The target, a Kazal-like domain-containing protein from unclassified Myxococcales: MGMRKLIRMVALVAPMVVWGCGDSAPEETLLEPRPTCIAYCANVIGECDAFMDVPGFEDVDEASCQQTCERNLRVEQAISPACGDAVETVFTCASELDCEDVDAWIAQEPAESFPCRSSILAADTACGRN

The starting design, an 82-residue minibinder: DITKKDIKEIVKEVLKEAKEVEKSLDPDEIKEFIEVLKDIAFNGGFWLIILPFEKKLEKGKVEEAFEDFIEKLERELKALEK

Predicted complex (target, then binder):
């Protein structure tokens, strides 16, 4: 069983647009992005263009960033309300960073003191990732 | 709407694939894995786990990236099974 076949089988098992490959039934649902996502994307994409060198994310613009941010916060909320709130706090923190700190935040470097680390650790706890 | 059960199944399959790619670290397999993660992220999945992974890959820290990614997803899967 080839790697590409296994990946596509994973995509087909999971519902909705999350799996995109090999299925031709996309339903575009535009979400109204919350203020947190607007501010976050204005900083990390609008001001910093911080995803330009992140593989797979080079084509993200502010609008798609806002949609993805809103979708992510809804996914984290589905884990638990505390998880959703904690992840939103991370995005709030990132919205306030200068661009050097945005880059360090994405990379989580240095591991013991990267920008917004305390909010990321709080989100890990709230979402059960620790 | 995506459910916690759906999230758990996604994490299980991504973990399985990440561990398989980690065995060889074959560049073509890594590229395919990146495309899977892109689709997951754009549909709202695990933004805060995927971004640091992709950034470490870009910096050439491939083994570290897979170790950290797998560790975080294993923790999340265990929490989701409770």
């Amino acid at each position: 069983m080839g790697m590409r076949k296994l990946i596509r089988m994973v995509a087909l098992v999971a519902p909705m647009v999350v799996w995109g490959c090999g299925d031709s039934a996309p339903e575009e649902t535009l979400l109204e992005p919350r203020p947190t996502c607007i501010a976050y994307c204005a900083n990390v994409i609008g001001e910093c263009d911080a995803f330009m060198d992140v593989p797979g994310f080079e084509d993200v613009d502010e609008a798609s960033c806002q949609q993805t941010c809103e979708r992510n916060l809804r996914v984290e909320q589905a884990i638990s309300p505390a998880c959703g709130d904690a992840v939103e706090t991370v995005f709030t923190c990132a919205s306030e960073l200068d661009c050097e700190d945005v880059d360090a935040w994405i990379a989580q470097e240095p591991a013991e003191s990267f920008p917004c680390r305390s909010s990321i650790l709080a989100a890990d706890t709230a979402c059960g990732r620790n | 709407d995506i459910t916690k059960k759906d999230i758990k199944e996604i994490v299980k399959e991504v973990l399985k694939e990440a561990k398989e790619v980690e065995k060889s670290l074959d560049p073509d397999e890594i590229k395919e894995f990146i495309e899977v993660l892109k689709d997951i992220a754009f549909n709202g999945g695990f933004w805060l786990i995927i971004l640091p992974f992709e950034k470490k890959l870009e910096k050439g820290k491939v083994e570290e990236a897979f170790e950290d990614f797998i560790e975080k997803l294993e923790r999340e899967l265990k929490a989701l099974e409770k």

The site combines nonpolar target residues, including Phe51, Phe57 and Phe91, with polar and charged ones such as Asp53, Asn72 and Arg129. The binder meets it mainly through helices 2 and 3.

All structures and binding changes here are a computational model's predictions, not observations. Each step mutates the parent, the best binder so far. Residues belong to the binder unless marked as the target's.

## Step 1: Asn43Ile and Lys55Ala

Asn43 in helix 2 hydrogen-bonds to the backbone of target Val17. Lys55 in helix 3 forms a salt bridge with target Asp53 and touches target Ile106 and Ala107. What happens when both become nonpolar?

Prediction: Computed binding goes down sharply. The binder shifts, with Ile43 against target Ala14 and Ala55 against target Ala107. The lost polar bonds may matter, but this step cannot separate the mutations.

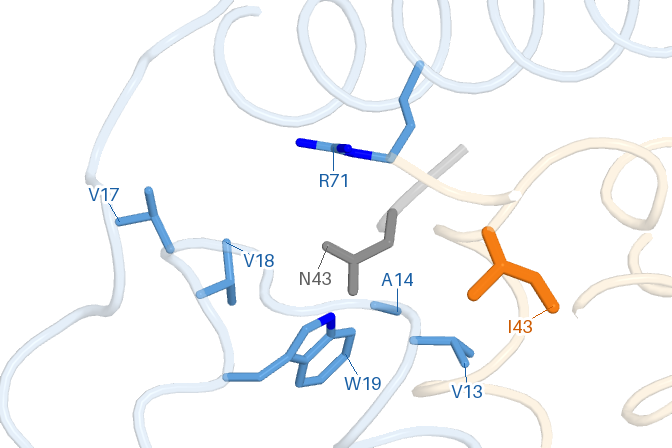
Asn43Ile near target Ala14 and Val17, with the old side chain gray, the new one orange and target residues blue. The close-ups each come from a single predicted structure, whose polar contacts are dashed; the text follows the consensus of the predictions, so the two can differ.

## Step 2: Glu54Ala and Glu58Ala

Both helix 3 glutamates touch target Pro55, and Glu58 sits near the like-charged target Asp53. Does trimming them help?

Prediction: Computed binding hardly changes. Ala54 only grazes the target, while Ala58 keeps its proline contact. Relieved repulsion may offset lost packing.

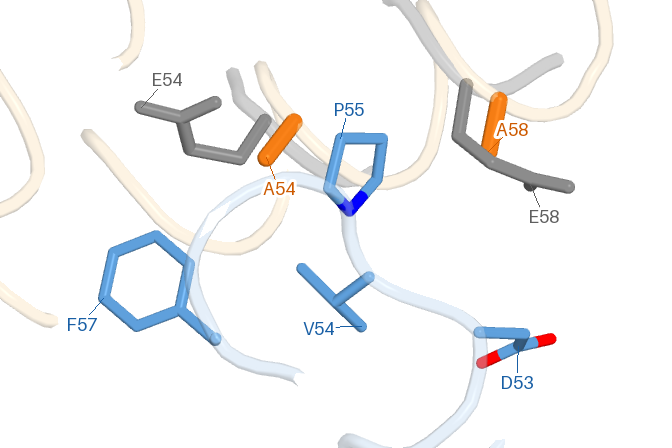
Glu54Ala and Glu58Ala beside target Asp53, Val54 and Pro55.

## Step 3: Pro52Lys

Pro52 in helix 3 rests against target Gln108. How does a flexible, positive side chain fare here?

Prediction: It is far inferior by the score. The binder cannot be placed reliably, so no contacts explain why.

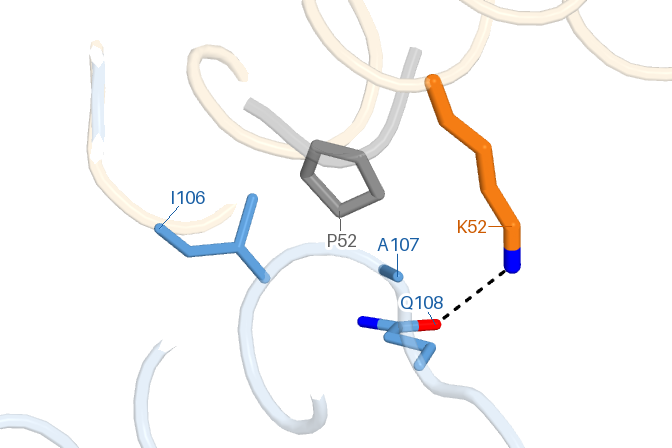
Pro52Lys near target Ala107 and Gln108.

## Step 4: Pro52Arg

What if the same proline, beside target Gln108, becomes arginine?

Prediction: Computed binding drops steeply. Arg52 hydrogen-bonds to that glutamine, but Leu48 trades target Val87 and Val90 for target Trp105. The rearrangement may cost more than the bond returns.

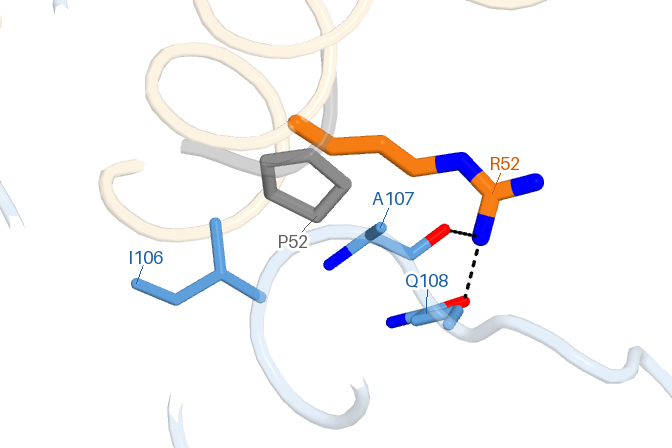
Pro52Arg near target Ala107 and Gln108.

## Step 5: Trp47Tyr

Trp47 in helix 3 sits among target Phe51, Phe57, Thr68, Asn72 and Phe91. How does a smaller ring bearing a hydroxyl compare?

Prediction: Tyrosine is predicted to stabilize the complex, and this design becomes the parent. Tyr47 keeps most of those neighbors and hydrogen-bonds to target Tyr40. The pocket seems to suit a ring with a polar tip, though new contacts near the binder's N-terminus may contribute.

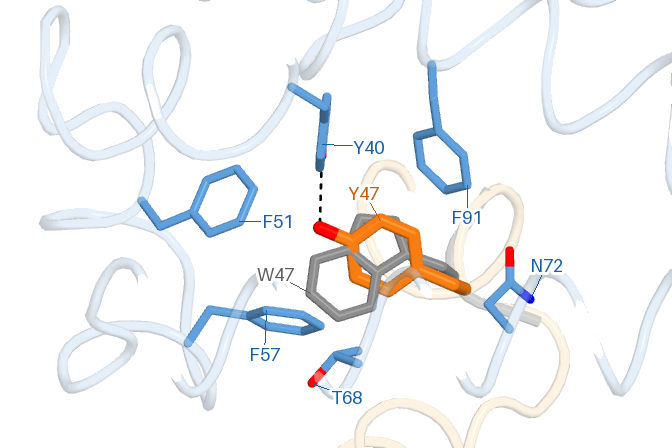
Trp47Tyr among target Tyr40, Phe57, Asn72 and Phe91.

## Step 6: Lys55Gly

Lys55 still pairs with target Asp53 and lies along target Ile106 and Ala107. What does removing its side chain do?

Prediction: The mutation is predicted to destabilize the complex greatly. The salt bridge and nearly all the local packing disappear, and glycine's flexibility may also loosen the helix.

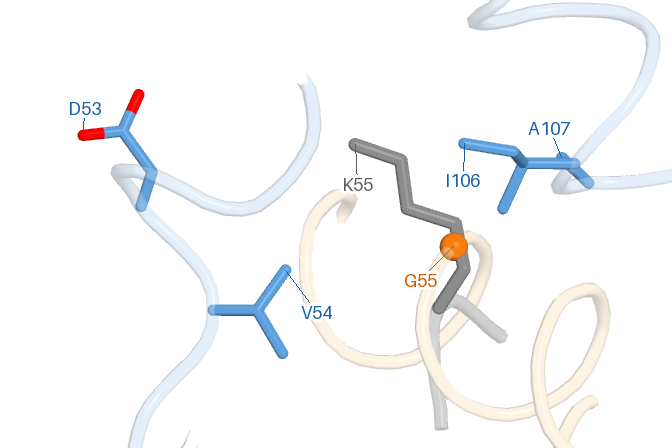
Lys55Gly beside target Asp53, Ile106 and Ala107.

## Step 7: Phe42Leu and Leu48Arg

Phe42 in helix 2 touches target Phe57 and Val60, while Leu48 in helix 3 nestles among target Val87, Val90, Phe91 and Trp105. What follows from shrinking one and charging the other?

Prediction: Computed binding falls a long way. Leu42 retains only a backbone hydrogen bond to target Arg71. Arg48 leaves the nonpolar cluster to pair with target Asp124, near the positive target Arg129. Either packing loss could be responsible.

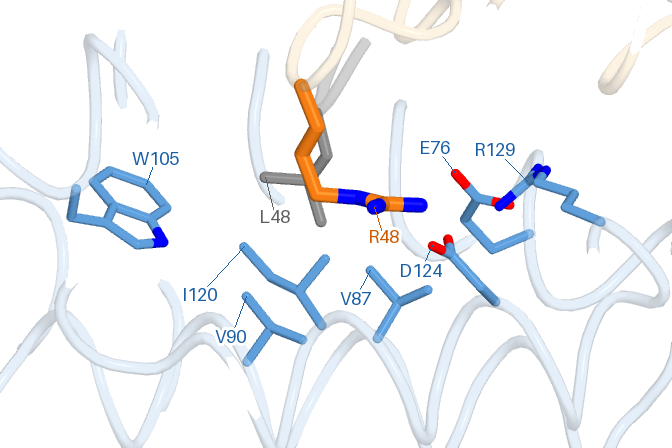
Leu48Arg among target Val90, Trp105, Asp124 and Arg129.

## Step 8: Lys55Ala

Lys55 reaches target Asp53, Ile106 and Ala107. Can a methyl group stand in for it?

Prediction: Computed binding holds about level, and the parent stays. Ala55 loses the salt bridge but still touches target Ile106 and Ala107. Set beside glycine, this suggests that packing or helix stability matters more than charge. It also casts suspicion on Asn43Ile in step 1, although that parent differed.

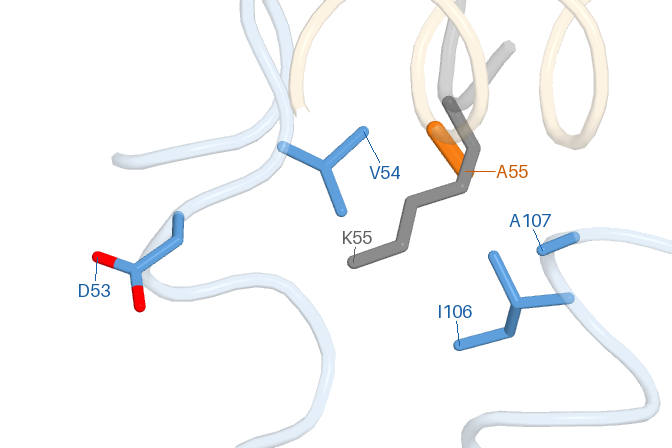
Lys55Ala beside target Asp53, Ile106 and Ala107.

## Step 9: Leu48Arg

Leu48 fills the nonpolar patch around target Val90 and Trp105. What does arginine do here with Phe42 retained?

Prediction: By the score, it is far inferior. The binder shifts, and Arg48 forms salt bridges with target Glu76 and Asp124 while pressing against target Arg129. These pairings apparently cannot repay the lost hydrophobic burial and nearby repulsion.

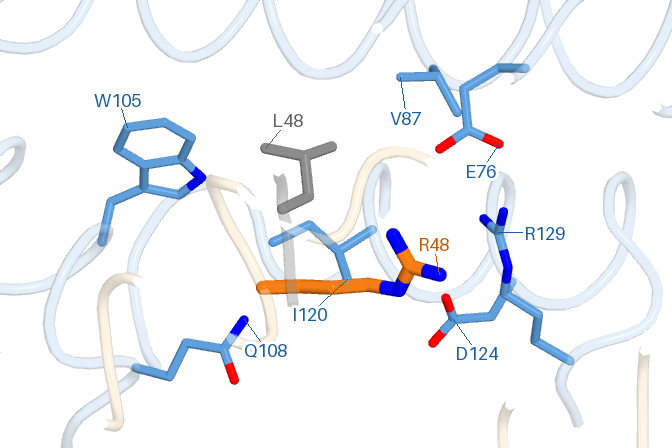
Leu48Arg near target Glu76, Asp124 and Arg129.

## Step 10: Lys38His and Glu58His

Lys38 in helix 2 touches target Gly56, and Glu58 touches target Pro55. Do histidines suit this target loop?

Prediction: Computed binding goes down heavily. Both contacts persist and His38 also reaches target Phe57, but Gly44 loses its backbone hydrogen bond to target Asn72. That may contribute, though neither mutation can be singled out.

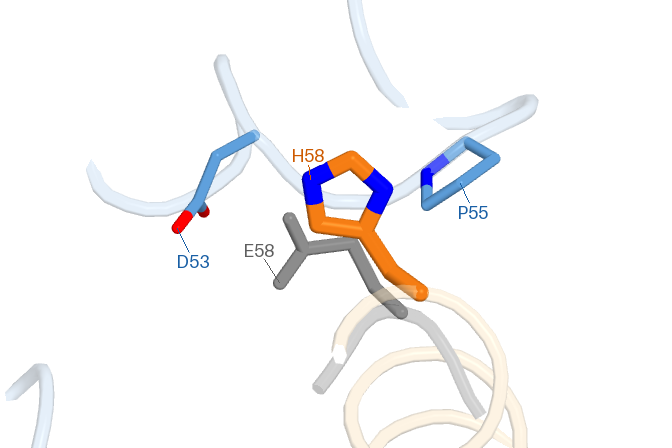
Glu58His beside target Asp53 and Pro55.

## Step 11: Ile2Val and Phe33His

Ile2 in the opening loop contacts target Val13, Pro15 and Val75, and Phe33 in helix 2 meets target Met3. How do less hydrophobic replacements fare?

Prediction: The pair is predicted to destabilize the complex severely. Val2 merely brushes target Ala78, while His33 keeps the methionine contact. Reduced packing is a plausible cause, and Gly44 again loses its hydrogen bond.

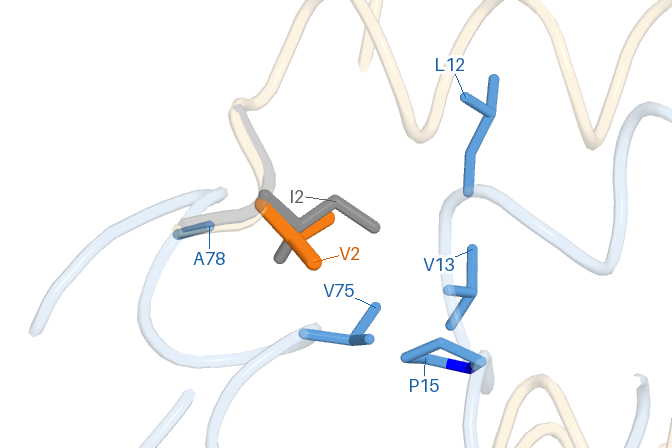
Ile2Val near target Val13, Pro15, Val75 and Ala78.

## Step 12: Phe42Glu and Pro52Lys

Phe42 leans on target Phe57 and Val60, and Pro52 on target Gln108. What if both become charged?

Prediction: Computed binding goes up, and both mutations join Tyr47 in the parent. Glu42 keeps only the backbone bond to target Arg71, while Lys52 hydrogen-bonds to target Gln108. That bond may help, yet Arg52 made one too, and Pro52Lys alone fared badly in the starting design. Context seems to matter in a way the contacts do not explain.

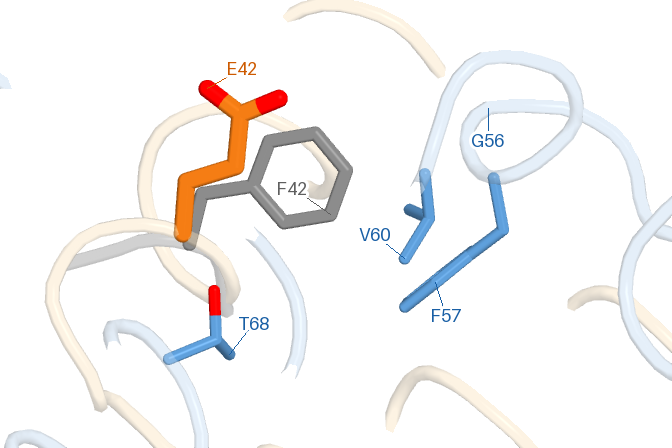
Phe42Glu near target Phe57 and Val60.

## Step 13: Tyr47Ser

Tyr47 bonds to target Tyr40 and lies against target Phe57 and Phe91. Is a hydroxyl enough without the ring?

Prediction: Serine is far inferior by the score. It touches only target Asn72, and is probably too short to fill the pocket or reach the hydrogen-bond partner.

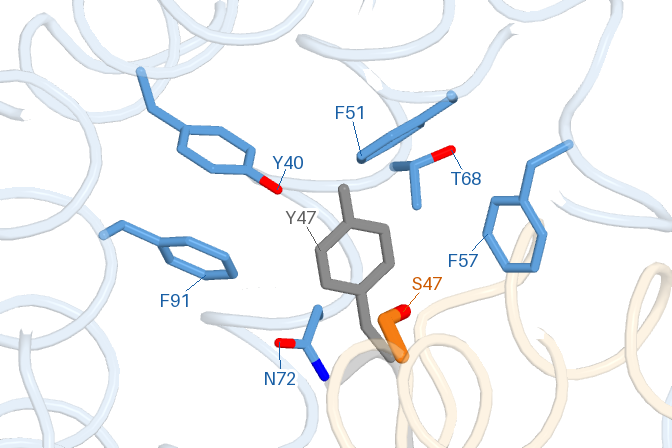
Tyr47Ser among target Tyr40, Phe57, Asn72 and Phe91.

## Step 14: Glu17Met

Glu17 in helix 1 lies against target Leu6. Does a nonpolar chain make a better neighbor?

Prediction: Computed binding is essentially unchanged. Met17 meets target Val10 instead, while other contacts with that target helix lapse, perhaps cancelling any gain.

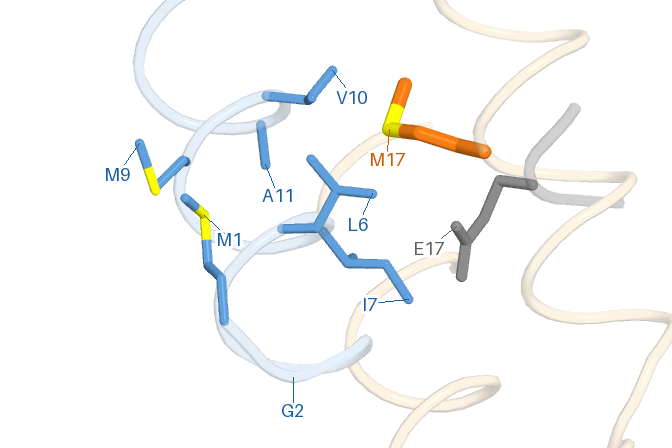
Glu17Met near target Leu6 and Val10.

## Step 15: Ile7Val and Gly44Asn

Ile7 in helix 1 touches target Val75, Ala78 and Ile79. Gly44, in the loop before helix 3, bonds through its backbone to target Asn72. What happens when one shrinks and the other grows?

Prediction: A large drop in computed binding follows. Both new residues only skim the target, and the backbone bond passes to Gly45. Lost packing, a strained loop or both could be responsible.

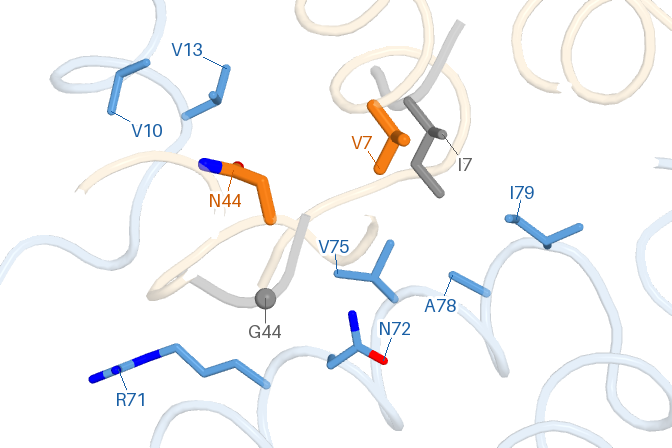
Gly44Asn and Ile7Val near target Asn72, Val75 and Ile79.

## Step 16: Glu32Ala and Ile34His

In helix 2, Glu32 touches target Met3 and Ile34 touches target Pro55. How much rests on these side chains?

Prediction: The variant roughly ties with the parent by the score. Neither replacement holds a lasting contact, so these positions seem peripheral, though a new salt bridge from Lys56 to target Glu109 may compensate.

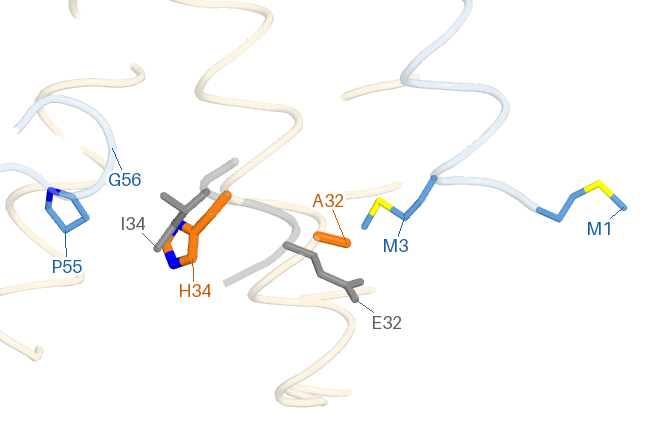
Glu32Ala and Ile34His near target Met3 and Pro55.

## Step 17: Glu13Ser and Lys16Gln

In helix 1, Glu13 contacts target Met9, and Lys16 sits near the like-charged target Lys5. What does neutralizing both do?

Prediction: Computed binding stays about the same. Neither new residue engages the target consistently, suggesting that the old contact and repulsion are minor or balance out.

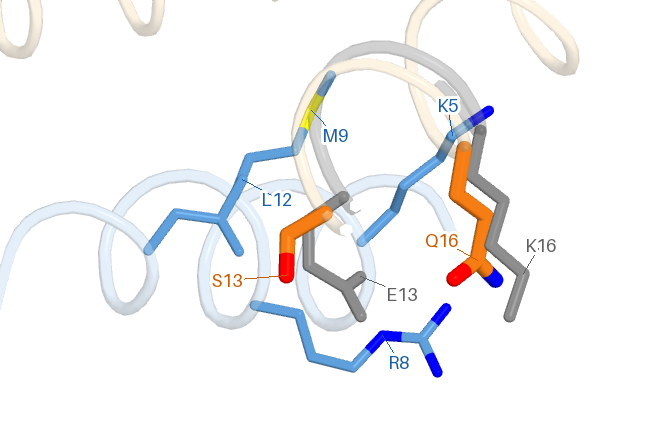
Glu13Ser and Lys16Gln near target Lys5 and Met9.

## Step 18: Glu17Trp

The parent still has Glu17 against target Leu6. How does a large aromatic ring fare there?

Prediction: Tryptophan is predicted to destabilize the complex. It touches the same leucine, so the contacts offer no explanation. Since methionine is tolerated, bulk is a likelier cause than lost charge.

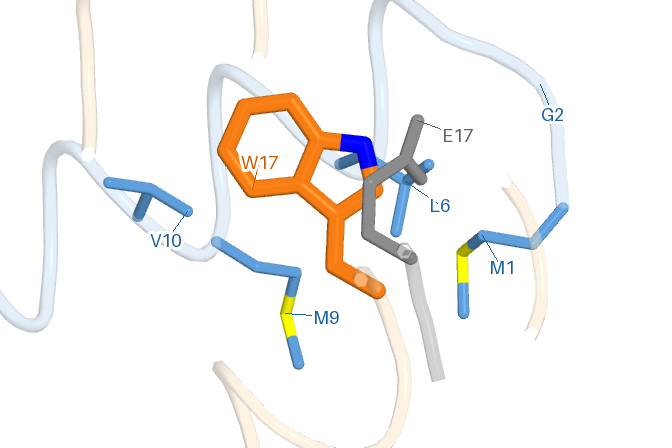
Glu17Trp near target Leu6, Met9 and Val10.

## Step 19: Glu54Asn

Glu54 now rests on target Pro55 and Phe57. What does a shorter, neutral amide offer?

Prediction: Computed binding barely moves, and the parent is kept. Asn54 hydrogen-bonds to the backbone of target Pro55, apparently an even trade for the packing.

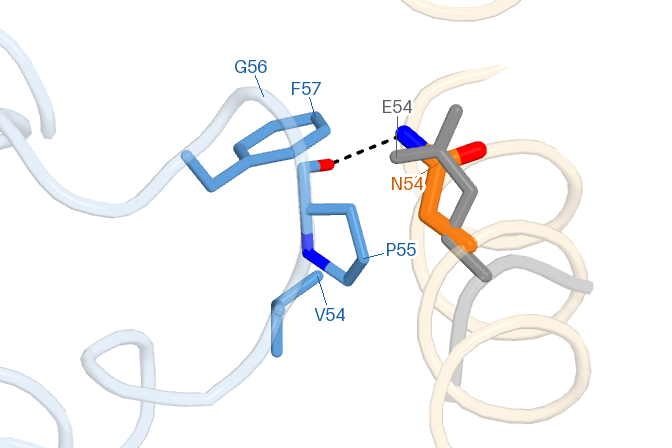
Glu54Asn beside target Pro55 and Phe57.

## What the target wants

The best design carries Trp47Tyr, Phe42Glu and Pro52Lys, and is far superior to the start by the score.

Its sequence: DITKKDIKEIVKEVLKEAKEVEKSLDPDEIKEFIEVLKDIAENGGFYLIILKFEKKLEKGKVEEAFEDFIEKLERELKALEK

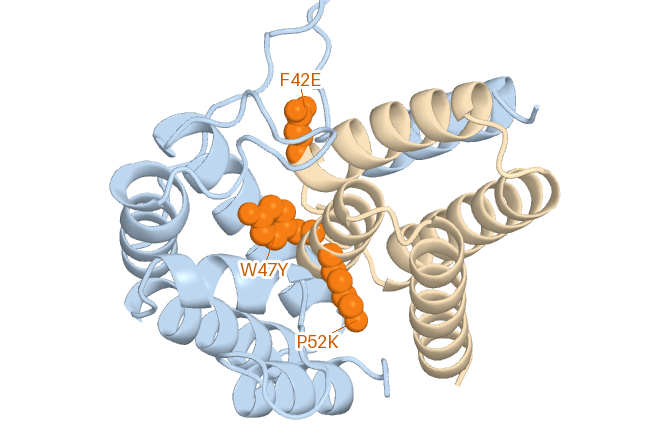
The final complex, with the target pale blue, the binder pale orange and the mutated side chains as orange spheres.

The predictions favor an interface anchored on helix 3. Position 47 does best with tyrosine, whose ring fills the aromatic pocket while its hydroxyl reaches target Tyr40. Position 48 suits a hydrophobic side chain against target Val90, Phe91 and Trp105, and position 55 accepts lysine or alanine against target Ile106 and Ala107. Glu42 and Lys52 are favored together, with Tyr47 present.

Paired mutations more tentatively support keeping isoleucines at 2 and 7, along with Asn43 and Gly44. Positions 13, 16, 32, 34 and 54 appear tolerant. The predictions argue against serine at 47, arginine at 48, glycine at 55 and tryptophan at 17, and against giving up buried nonpolar packing simply to gain a salt bridge.